# An antibody Fv against a DUF3775 protein from Tateyamaria

The binder covers a surface of helices and loops on a DUF3775 domain-containing protein from Tateyamaria, where aromatic side chains lie among histidines and acidic residues.

Target: MELEIDRGILAQVVLMGRELDRAEPELRPVIERLGRDEQAELVAIMWIGRGAFDASDWAEARATAEAEATTPCADYVLGTPHFTDHIESGLDALGISIRDDEEALLR

Starting Fv: VH: EVQLQESGPSLVKPSQTLSLTCSVTGDSISSNIWSWIRKFPGNKLEYMGYISFRGGASYHPSLKSRISITRDTSKNQHYLQLSSVTTEDTATYYCANVNLQYWGEGTLVTVSA VL: DIVLTQSPATLSVTPGDSVSLSCRASQSVSSIVHWYQQKSHESPRLLIKYSSKLESGIPSRFSGSGSGTDFTLSINSVETEDFGMYFCQQAYFEPVTFGGGTKLEIK

Folding the sequences together gives this model.
Amino acid sequence: MELEIDRGILAQVVLMGRELDRAEPELRPVIERLGRDEQAELVAIMWIGRGAFDASDWAEARATAEAEATTPCADYVLGTPHFTDHIESGLDALGISIRDDEEALLR
Amino acid sequence: EVQLQESGPSLVKPSQTLSLTCSVTGDSISSNIWSWIRKFPGNKLEYMGYISFRGGASYHPSLKSRISITRDTSKNQHYLQLSSVTTEDTATYYCANVNLQYWGEGTLVTVSA
Amino acid sequence: DIVLTQSPATLSVTPGDSVSLSCRASQSVSSIVHWYQQKSHESPRLLIKYSSKLESGIPSRFSGSGSGTDFTLSINSVETEDFGMYFCQQAYFEPVTFGGGTKLEIK
Repeated sequence: MELEIDRGILAQVVLMGRELDRAEPELRPVIERLGRDEQAELVAIMWIGRGAFDASDWAEARATAEAEATTPCADYVLGTPHFTDHIESGLDALGISIRDDEEALLR
Repeated sequence: EVQLQESGPSLVKPSQTLSLTCSVTGDSISSNIWSWIRKFPGNKLEYMGYISFRGGASYHPSLKSRISITRDTSKNQHYLQLSSVTTEDTATYYCANVNLQYWGEGTLVTVSA
Repeated sequence: DIVLTQSPATLSVTPGDSVSLSCRASQSVSSIVHWYQQKSHESPRLLIKYSSKLESGIPSRFSGSGSGTDFTLSINSVETEDFGMYFCQQAYFEPVTFGGGTKLEIK
């Protein structure tokens, strides 16, 4: 499965999101710089991991996230409880690994 | 077929802790997100919270100081604890999966002196 | 918390009538609105997900529409088994919230 959003960015969001109290000033711009379709993918991955959409409904989740931009993506994602767990669970359900990308960030 | 069943006491005294069990059959509890919902007299529904795939819980803000949702994967059960109950906690309690496709039968809990 | 206002509170109809039930959100919730039916002494039953997607096994006389803040559940030619409570629910923002319900009753 091919994503527009870079797996390295997904790894940054997860790792920095676990330390959000300290990392938010650096993480927020990472999300804000994403293009519209990348932000839609981030939100859709989170929705799948949170159980709002089933993984088989990926295309519908992505289209819905792209069509609705009423809340800025960074505000929405960073304000969602457990968003790092949801993103990881969503990636697992989609069969996407970010393990190598996480390891690269940790050295 | 996935089936959910709530169990626990039907009468609880004020200031005590309400404890309920949801038993799941037909699926592993680690393969879904499980939630608790209650329905008050007068038909008002409240989503109380859930436990995620990775075991982290998220709670309704009004309940955060008194609620705990946990699970035991070896028993295929998840649990609700609500401390310091008052008569305003009288409701029918349901367990469900997160997208509310599968619901338990519900159990009425009355909080009364 | 997102407030969902359902109207009317009670709707009295004769079998065969067609009806529409309204759900209005206090702010945009995208299309992440679901509709449930609850009959006396039964658990809620999912009818419509994502505003307009009919759940498997639900009769085609039920339909849903709307996006943003205004949502509608329609029942074409009400049958006797349709009487009961109807709830809308948003799952776009946490906490998940429900409307106050519409009671559909026989005239």

All structures and changes in binding here come from computation, not experiment. Numbering runs sequentially along each chain. Binder residues are marked VH or VL, and unmarked residues belong to the target. Each candidate is built from, and compared with, the best so far, called the working design.

## VL S30R

VL S30R leaves the predicted hold on the target about as it was, and is not retained. In CDR-L1, serine packs against Glu68, whereas arginine reaches Ala69 and hydrogen-bonds to the backbone of Thr64, Ala65 and Ala67. The added bonds may only offset the cost of immobilizing a flexible side chain.

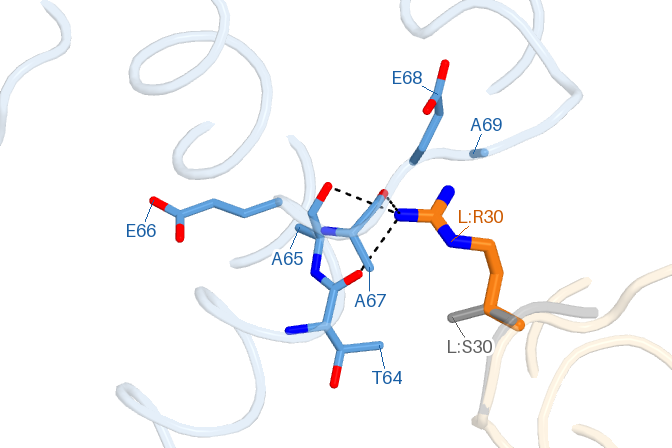
VL S30R beside Thr64 through Ala69, with the old side chain gray, the new one orange and target residues blue. In every panel, a dashed line is a polar contact in that particular model; the text follows the consensus of the predictions, so the two can differ.

## VH S31K

With VH S31K in place, the binder is predicted to outperform the working design, and replaces it. Neither residue makes steady target contact from this CDR-H1 position, so contacts do not explain the gain. Attraction to the acidic surface is one possibility.

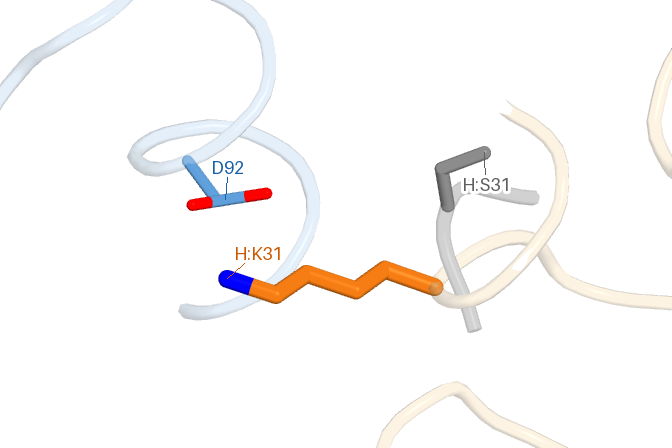
VH S31K near Asp92, with the old binder laid onto the new pose.

## VH A57Y, VL Y50H and VL Y92Q

With VH A57Y, VL Y50H and VL Y92Q, computed binding comes out far weaker, and the candidate is discarded. VH Tyr57 loses the backbone hydrogen bond to His82. In CDR-L2, VL His50 keeps Phe53 but trades Asp54 and Asp57 for Ala52 and Glu60. In CDR-L3, VL Gln92 keeps its backbone bonds but leaves Trp47. Any of these losses could contribute.

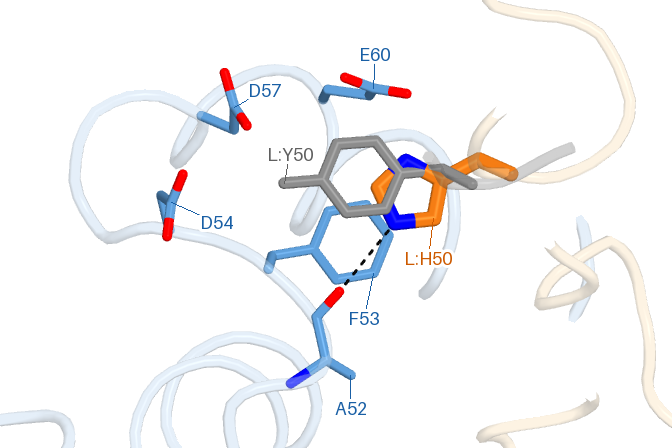
VL Y50H among Ala52, Phe53, Asp54, Asp57 and Glu60.

## VH G56N and VL I32L

The variant with VH G56N and VL I32L is a keeper, predicted to bind better. Where glycine made no steady contact in CDR-H2, VH Asn56 lies against His82 and hydrogen-bonds to Asp85, a natural partner for an amide. VL Leu32 adds Ala52 to isoleucine's contacts with Trp47 and Phe53. Either substitution could be responsible.

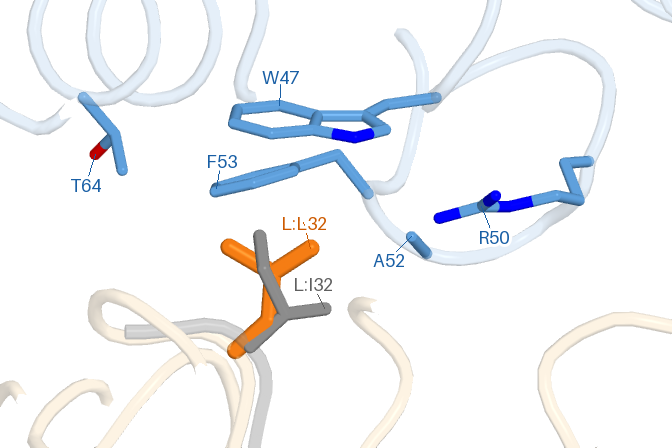
VL I32L beside Trp47, Ala52 and Phe53.

## VH A57Q and VL L32M

VH A57Q and VL L32M probably impair binding in the model, and are set aside. VH Gln57 preserves the backbone bond to His82, but VL Met32 retains only Trp47, suggesting that a branched side chain fits here better. VH Tyr50 also loses Pro81 and His82, although VH Arg54 gains Ser89 and Asp92.

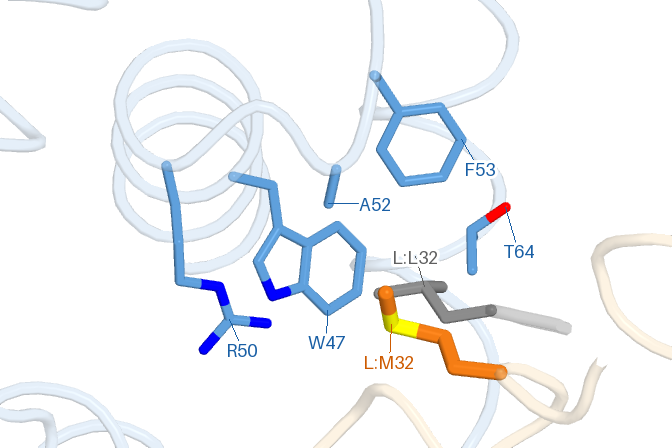
VL L32M beside Trp47, Ala52 and Phe53.

## VH N99T

VH N99T loosens the predicted hold, so asparagine stays. Both residues pack against Gly51 from CDR-H3, but only asparagine hydrogen-bonds to Asp54. Threonine's shorter reach plausibly explains the loss, though some CDR-H2 contacts disappear too.

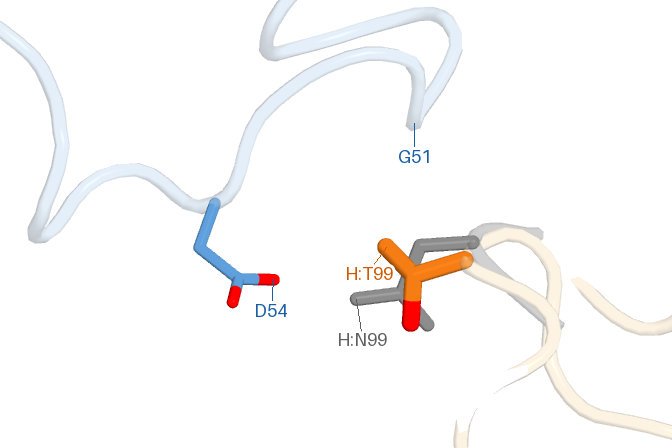
VH N99T beside Gly51 and Asp54.

## VH A57T and VL F93L

With VH A57T and VL F93L, the binder is expected to outperform the working design, and both are carried forward. VH Thr57 maintains the backbone bond to His82. VL Phe93 only grazes Thr71 in the preceding model, whereas leucine settles against Tyr76. That nonpolar contact may help, but its effect is not isolated.

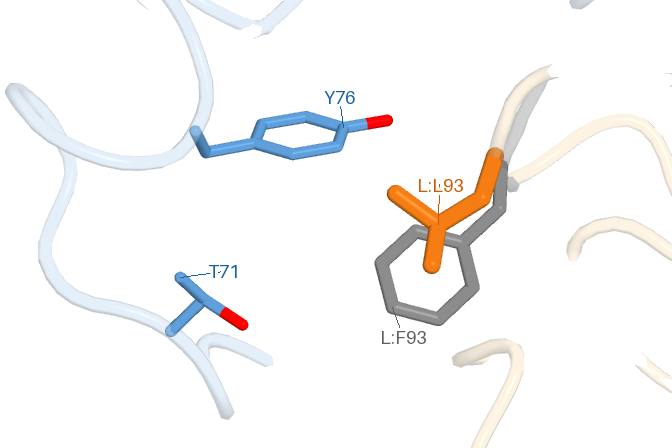
VL F93L near Thr71 and Tyr76.

## VL Y50F, VL S52R and VL Y92F

With VL Y50F, S52R and Y92F, predicted binding comes out weaker, and none is kept. VL Phe92 reproduces tyrosine's contacts, and VL Arg52, like serine, scarcely reaches the target. VL Phe50 still packs on Phe53 but loses the hydrogen bonds to Asp57 and the Asp54 backbone, making its missing hydroxyl the likeliest cause.

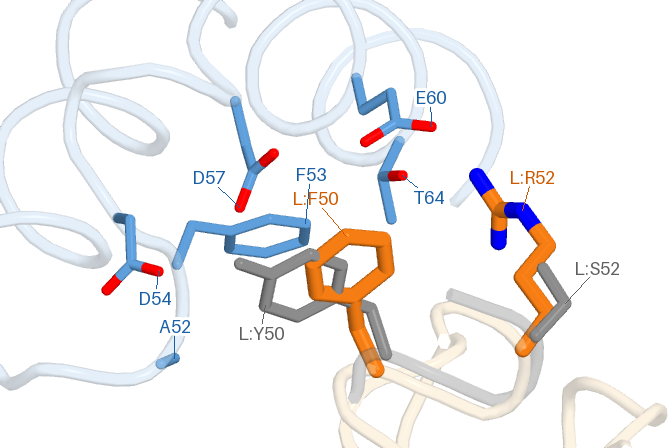
VL Y50F and S52R near Phe53, Asp54, Asp57, Glu60 and Thr64.

## VH S58Y, VH V98E and VL S30L

The variant with VH S58Y, VH V98E and VL S30L is predicted to bind better and becomes the working design. VH Tyr58 packs against Pro81, which serine only brushed. VL Leu30 adds Trp47 to its Glu68 contact, while VH Glu98 keeps Gly51 but gives up valine's contact with Arg50. Broader nonpolar packing is a reasonable explanation, though credit cannot be divided.

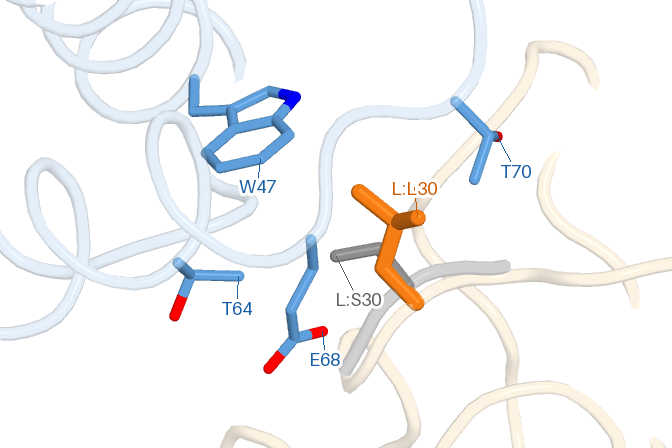
VL S30L near Trp47 and Glu68.

## VH N32S, VH Y50V and VL L93S

VH N32S, VH Y50V and VL L93S are predicted to impair binding severely, and are rejected. VH Tyr50 packs against His82 and His86 and hydrogen-bonds to the latter; valine does neither. VL Ser93 loses Tyr76, while VH position 32 had little contact to lose. The smaller side chains probably leave gaps at both patches.

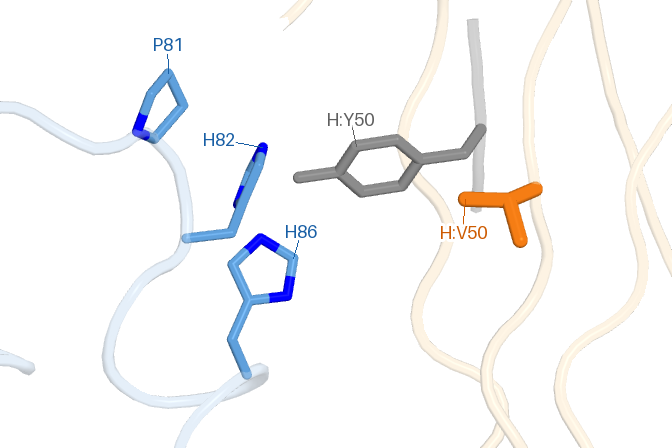
VH Y50V beside Pro81, His82 and His86.

## VH K31R and VL K53I

VH K31R and VL K53I leave the modelled hold essentially unchanged, and are not adopted. VH Arg31, like lysine, only skims Asp92. VL Ile53 forfeits salt bridges to Asp57 and Glu60, which suggests that these pairings are worth little, unless the arginine compensates.

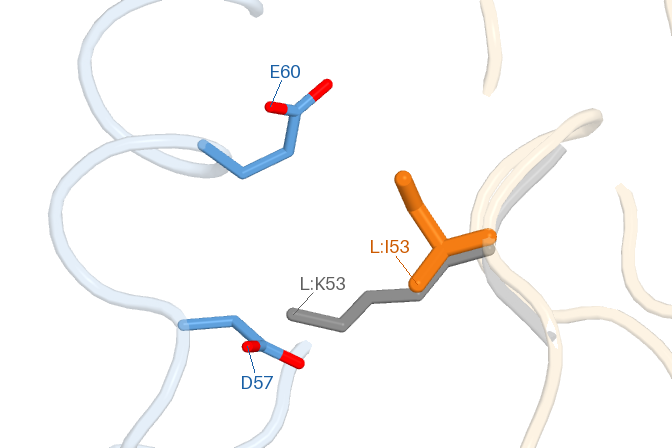
VL K53I near Asp57 and Glu60.

## VH N32H, VH I33W and VL A91S

With VH N32H, VH I33W and VL A91S, the binder roughly matches the working design in prediction and does not replace it. VH Trp33 packs against Asp85 and His86 and hydrogen-bonds to Ser89, where isoleucine made only glancing contacts. VH Tyr50, however, stops packing on His86, so the rings may compete. VH His32 makes no steady contact, and VL Ser91 behaves like alanine.

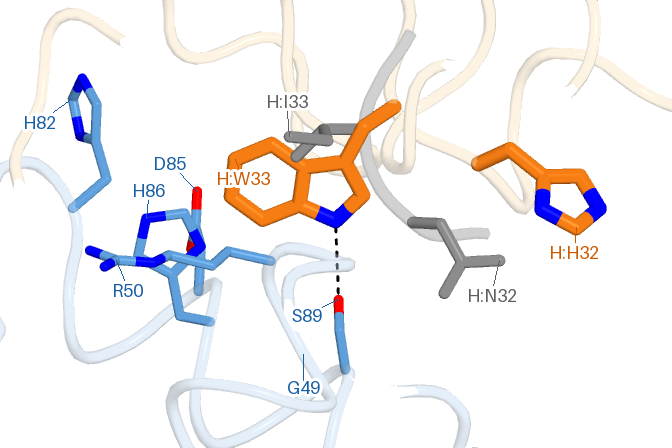
VH I33W and N32H near Asp85, His86 and Ser89.

## VH K31N, VL Y50N and VL L93F

With VH K31N, VL Y50N and VL L93F, computed binding comes out weaker, so the working design stands. VL Asn50 keeps Phe53 and bonds to the Ala52 backbone, but loses Asp54 and Asp57, probably for lack of reach. VL Phe93 packs on Tyr76 as leucine does. VH Asn31 removes the earlier favorable lysine, another possible cost.

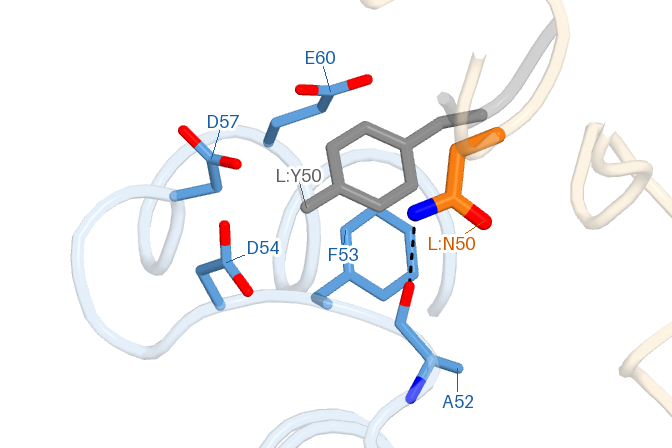
VL Y50N among Ala52, Phe53, Asp54 and Asp57.

## VH I33L, VH Y50F and VH R54G

The variant with VH I33L, Y50F and R54G is dropped, with far worse predicted binding. VH Leu33 remains marginal. VH Phe50 still packs against both histidines but cannot hydrogen-bond to His86, and VH Gly54 surrenders salt bridges to Asp85 and Glu88. These polar losses apparently outweigh any relief of repulsion between VH Arg54 and the target's Arg18.

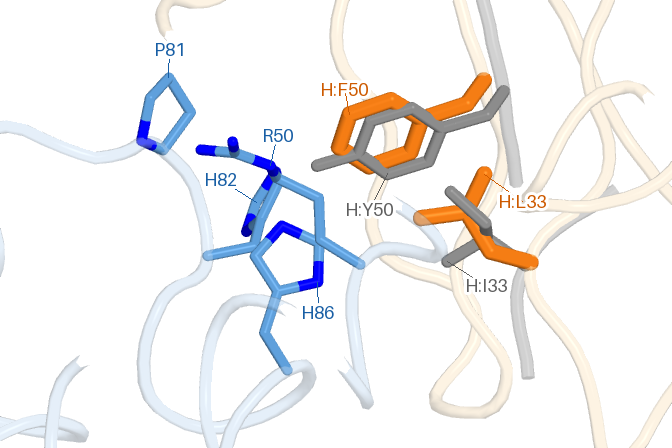
VH Y50F and I33L near Arg50, Pro81, His82 and His86.

## VH T57A and VL Y92Q

VH T57A and VL Y92Q probably impair binding greatly in the model, and neither is retained. VL Gln92 again loses Trp47, along with tyrosine's hydrogen bond to Thr71. VH Ala57 loses the backbone bond to His82, and VH Tyr50 its histidine packing. Since alanine supported that bond in earlier designs, the missing VL ring is the stronger suspect.

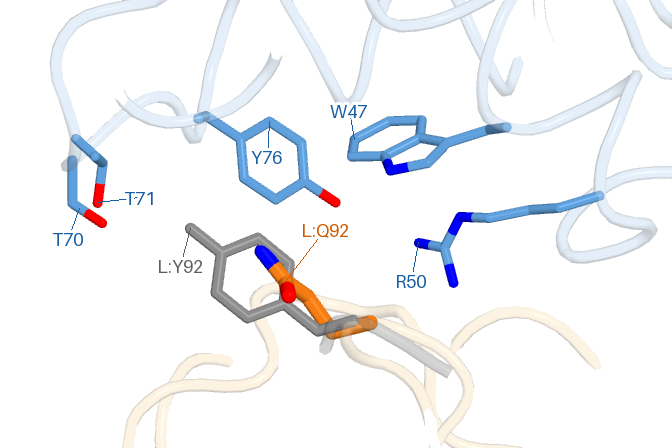
VL Y92Q among Trp47, Arg50, Thr71 and Tyr76.

## VH N56D, VH N99Y and VL S31R

VH N56D, VH N99Y and VL S31R leave the predicted hold far looser, and are discarded. The original residues hydrogen-bond to Asp85, Asp54 and Glu68, respectively. The new complex cannot be modelled reliably, so its contacts are unknown. Repulsion between VH Asp56 and Asp85, or crowding by the larger residues, remains conjecture.

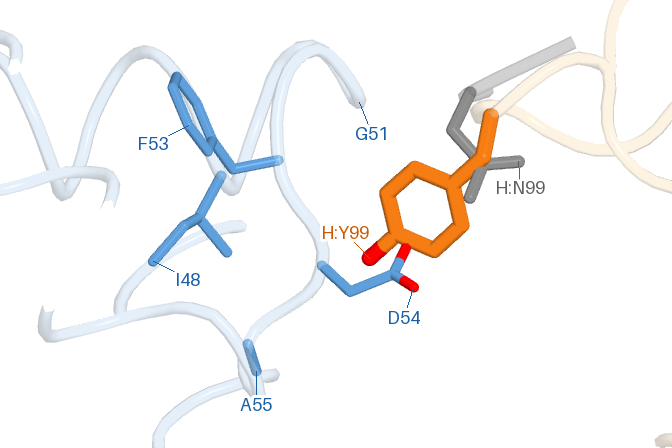
VH N99Y near Gly51, Phe53 and Asp54.

## VH T57S, VL Y50F and VL A91M

With VH T57S, VL Y50F and VL A91M, the binder is predicted to underperform the working design, which stays. VH Ser57 and VL Met91 preserve their backbone bonds to His82 and Arg50, and methionine adds packing on Gly51. VL Phe50 again loses the bonds to Asp54 and Asp57, strengthening the case for tyrosine's hydroxyl.

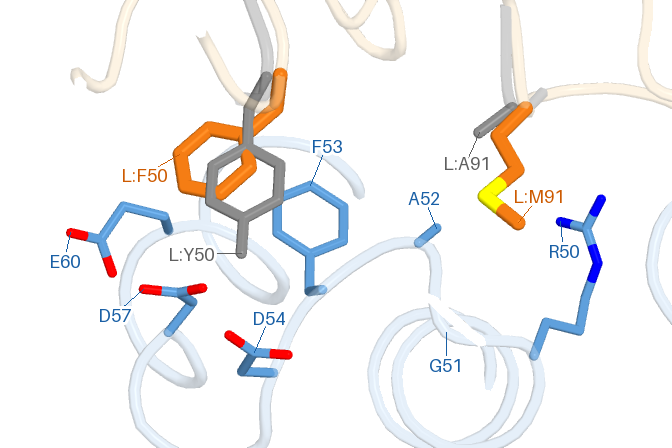
VL Y50F and A91M among Arg50, Gly51, Ala52, Phe53, Asp54 and Asp57.

## The final design

The best design overall is the ninth candidate, which carries VH S31K, G56N, A57T, S58Y and V98E with VL S30L, I32L and F93L. It is predicted to bind far better than the starting Fv, through a confidently modelled interface.

Final Fv: VH: EVQLQESGPSLVKPSQTLSLTCSVTGDSISKNIWSWIRKFPGNKLEYMGYISFRGNTYYHPSLKSRISITRDTSKNQHYLQLSSVTTEDTATYYCANENLQYWGEGTLVTVSA VL: DIVLTQSPATLSVTPGDSVSLSCRASQSVLSLVHWYQQKSHESPRLLIKYSSKLESGIPSRFSGSGSGTDFTLSINSVETEDFGMYFCQQAYLEPVTFGGGTKLEIK

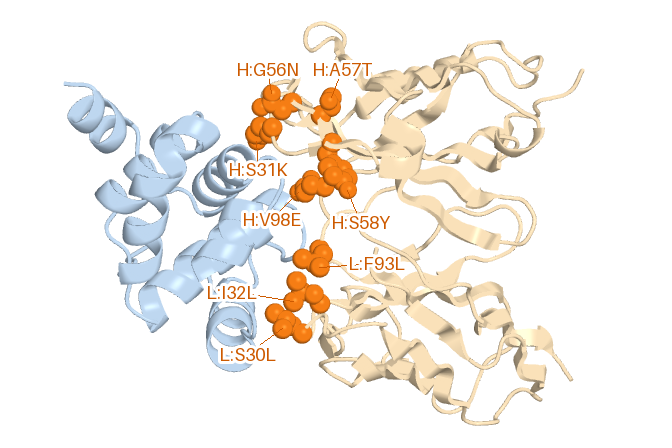
The final complex, with the target pale blue, the binder pale orange and side chains that differ from the start as orange spheres.

## What this target wants from a binder

The predictions favor tyrosines that combine packing with hydrogen bonding: VH Tyr50 at His82 and His86, VL Tyr50 at Phe53, Asp54 and Asp57, and VL Tyr92 at Trp47, Tyr76 and Thr71. Every candidate replacing one fares worse, though always alongside other substitutions. Around them, leucines at VL 30, 32 and 93 suit the target's aromatic residues, and VH Tyr58 covers Pro81.

The acidic residues appear to want well-placed donors and cations: VH Asn56 at Asp85, VH Asn99 at Asp54, VL Ser31 at Glu68, and VH Arg54 at Asp85 and Glu88. Lysine is favored at VH 31 despite scant contact, while the salt bridges of VL Lys53 seem dispensable.

The models argue against removing the rings or hydrogen bonds of the central tyrosines, shortening VH Asn99 to threonine, or stripping charge from VH 54. Extra contacts alone, such as those of VL Arg30 or VH Trp33, do not guarantee a predicted gain.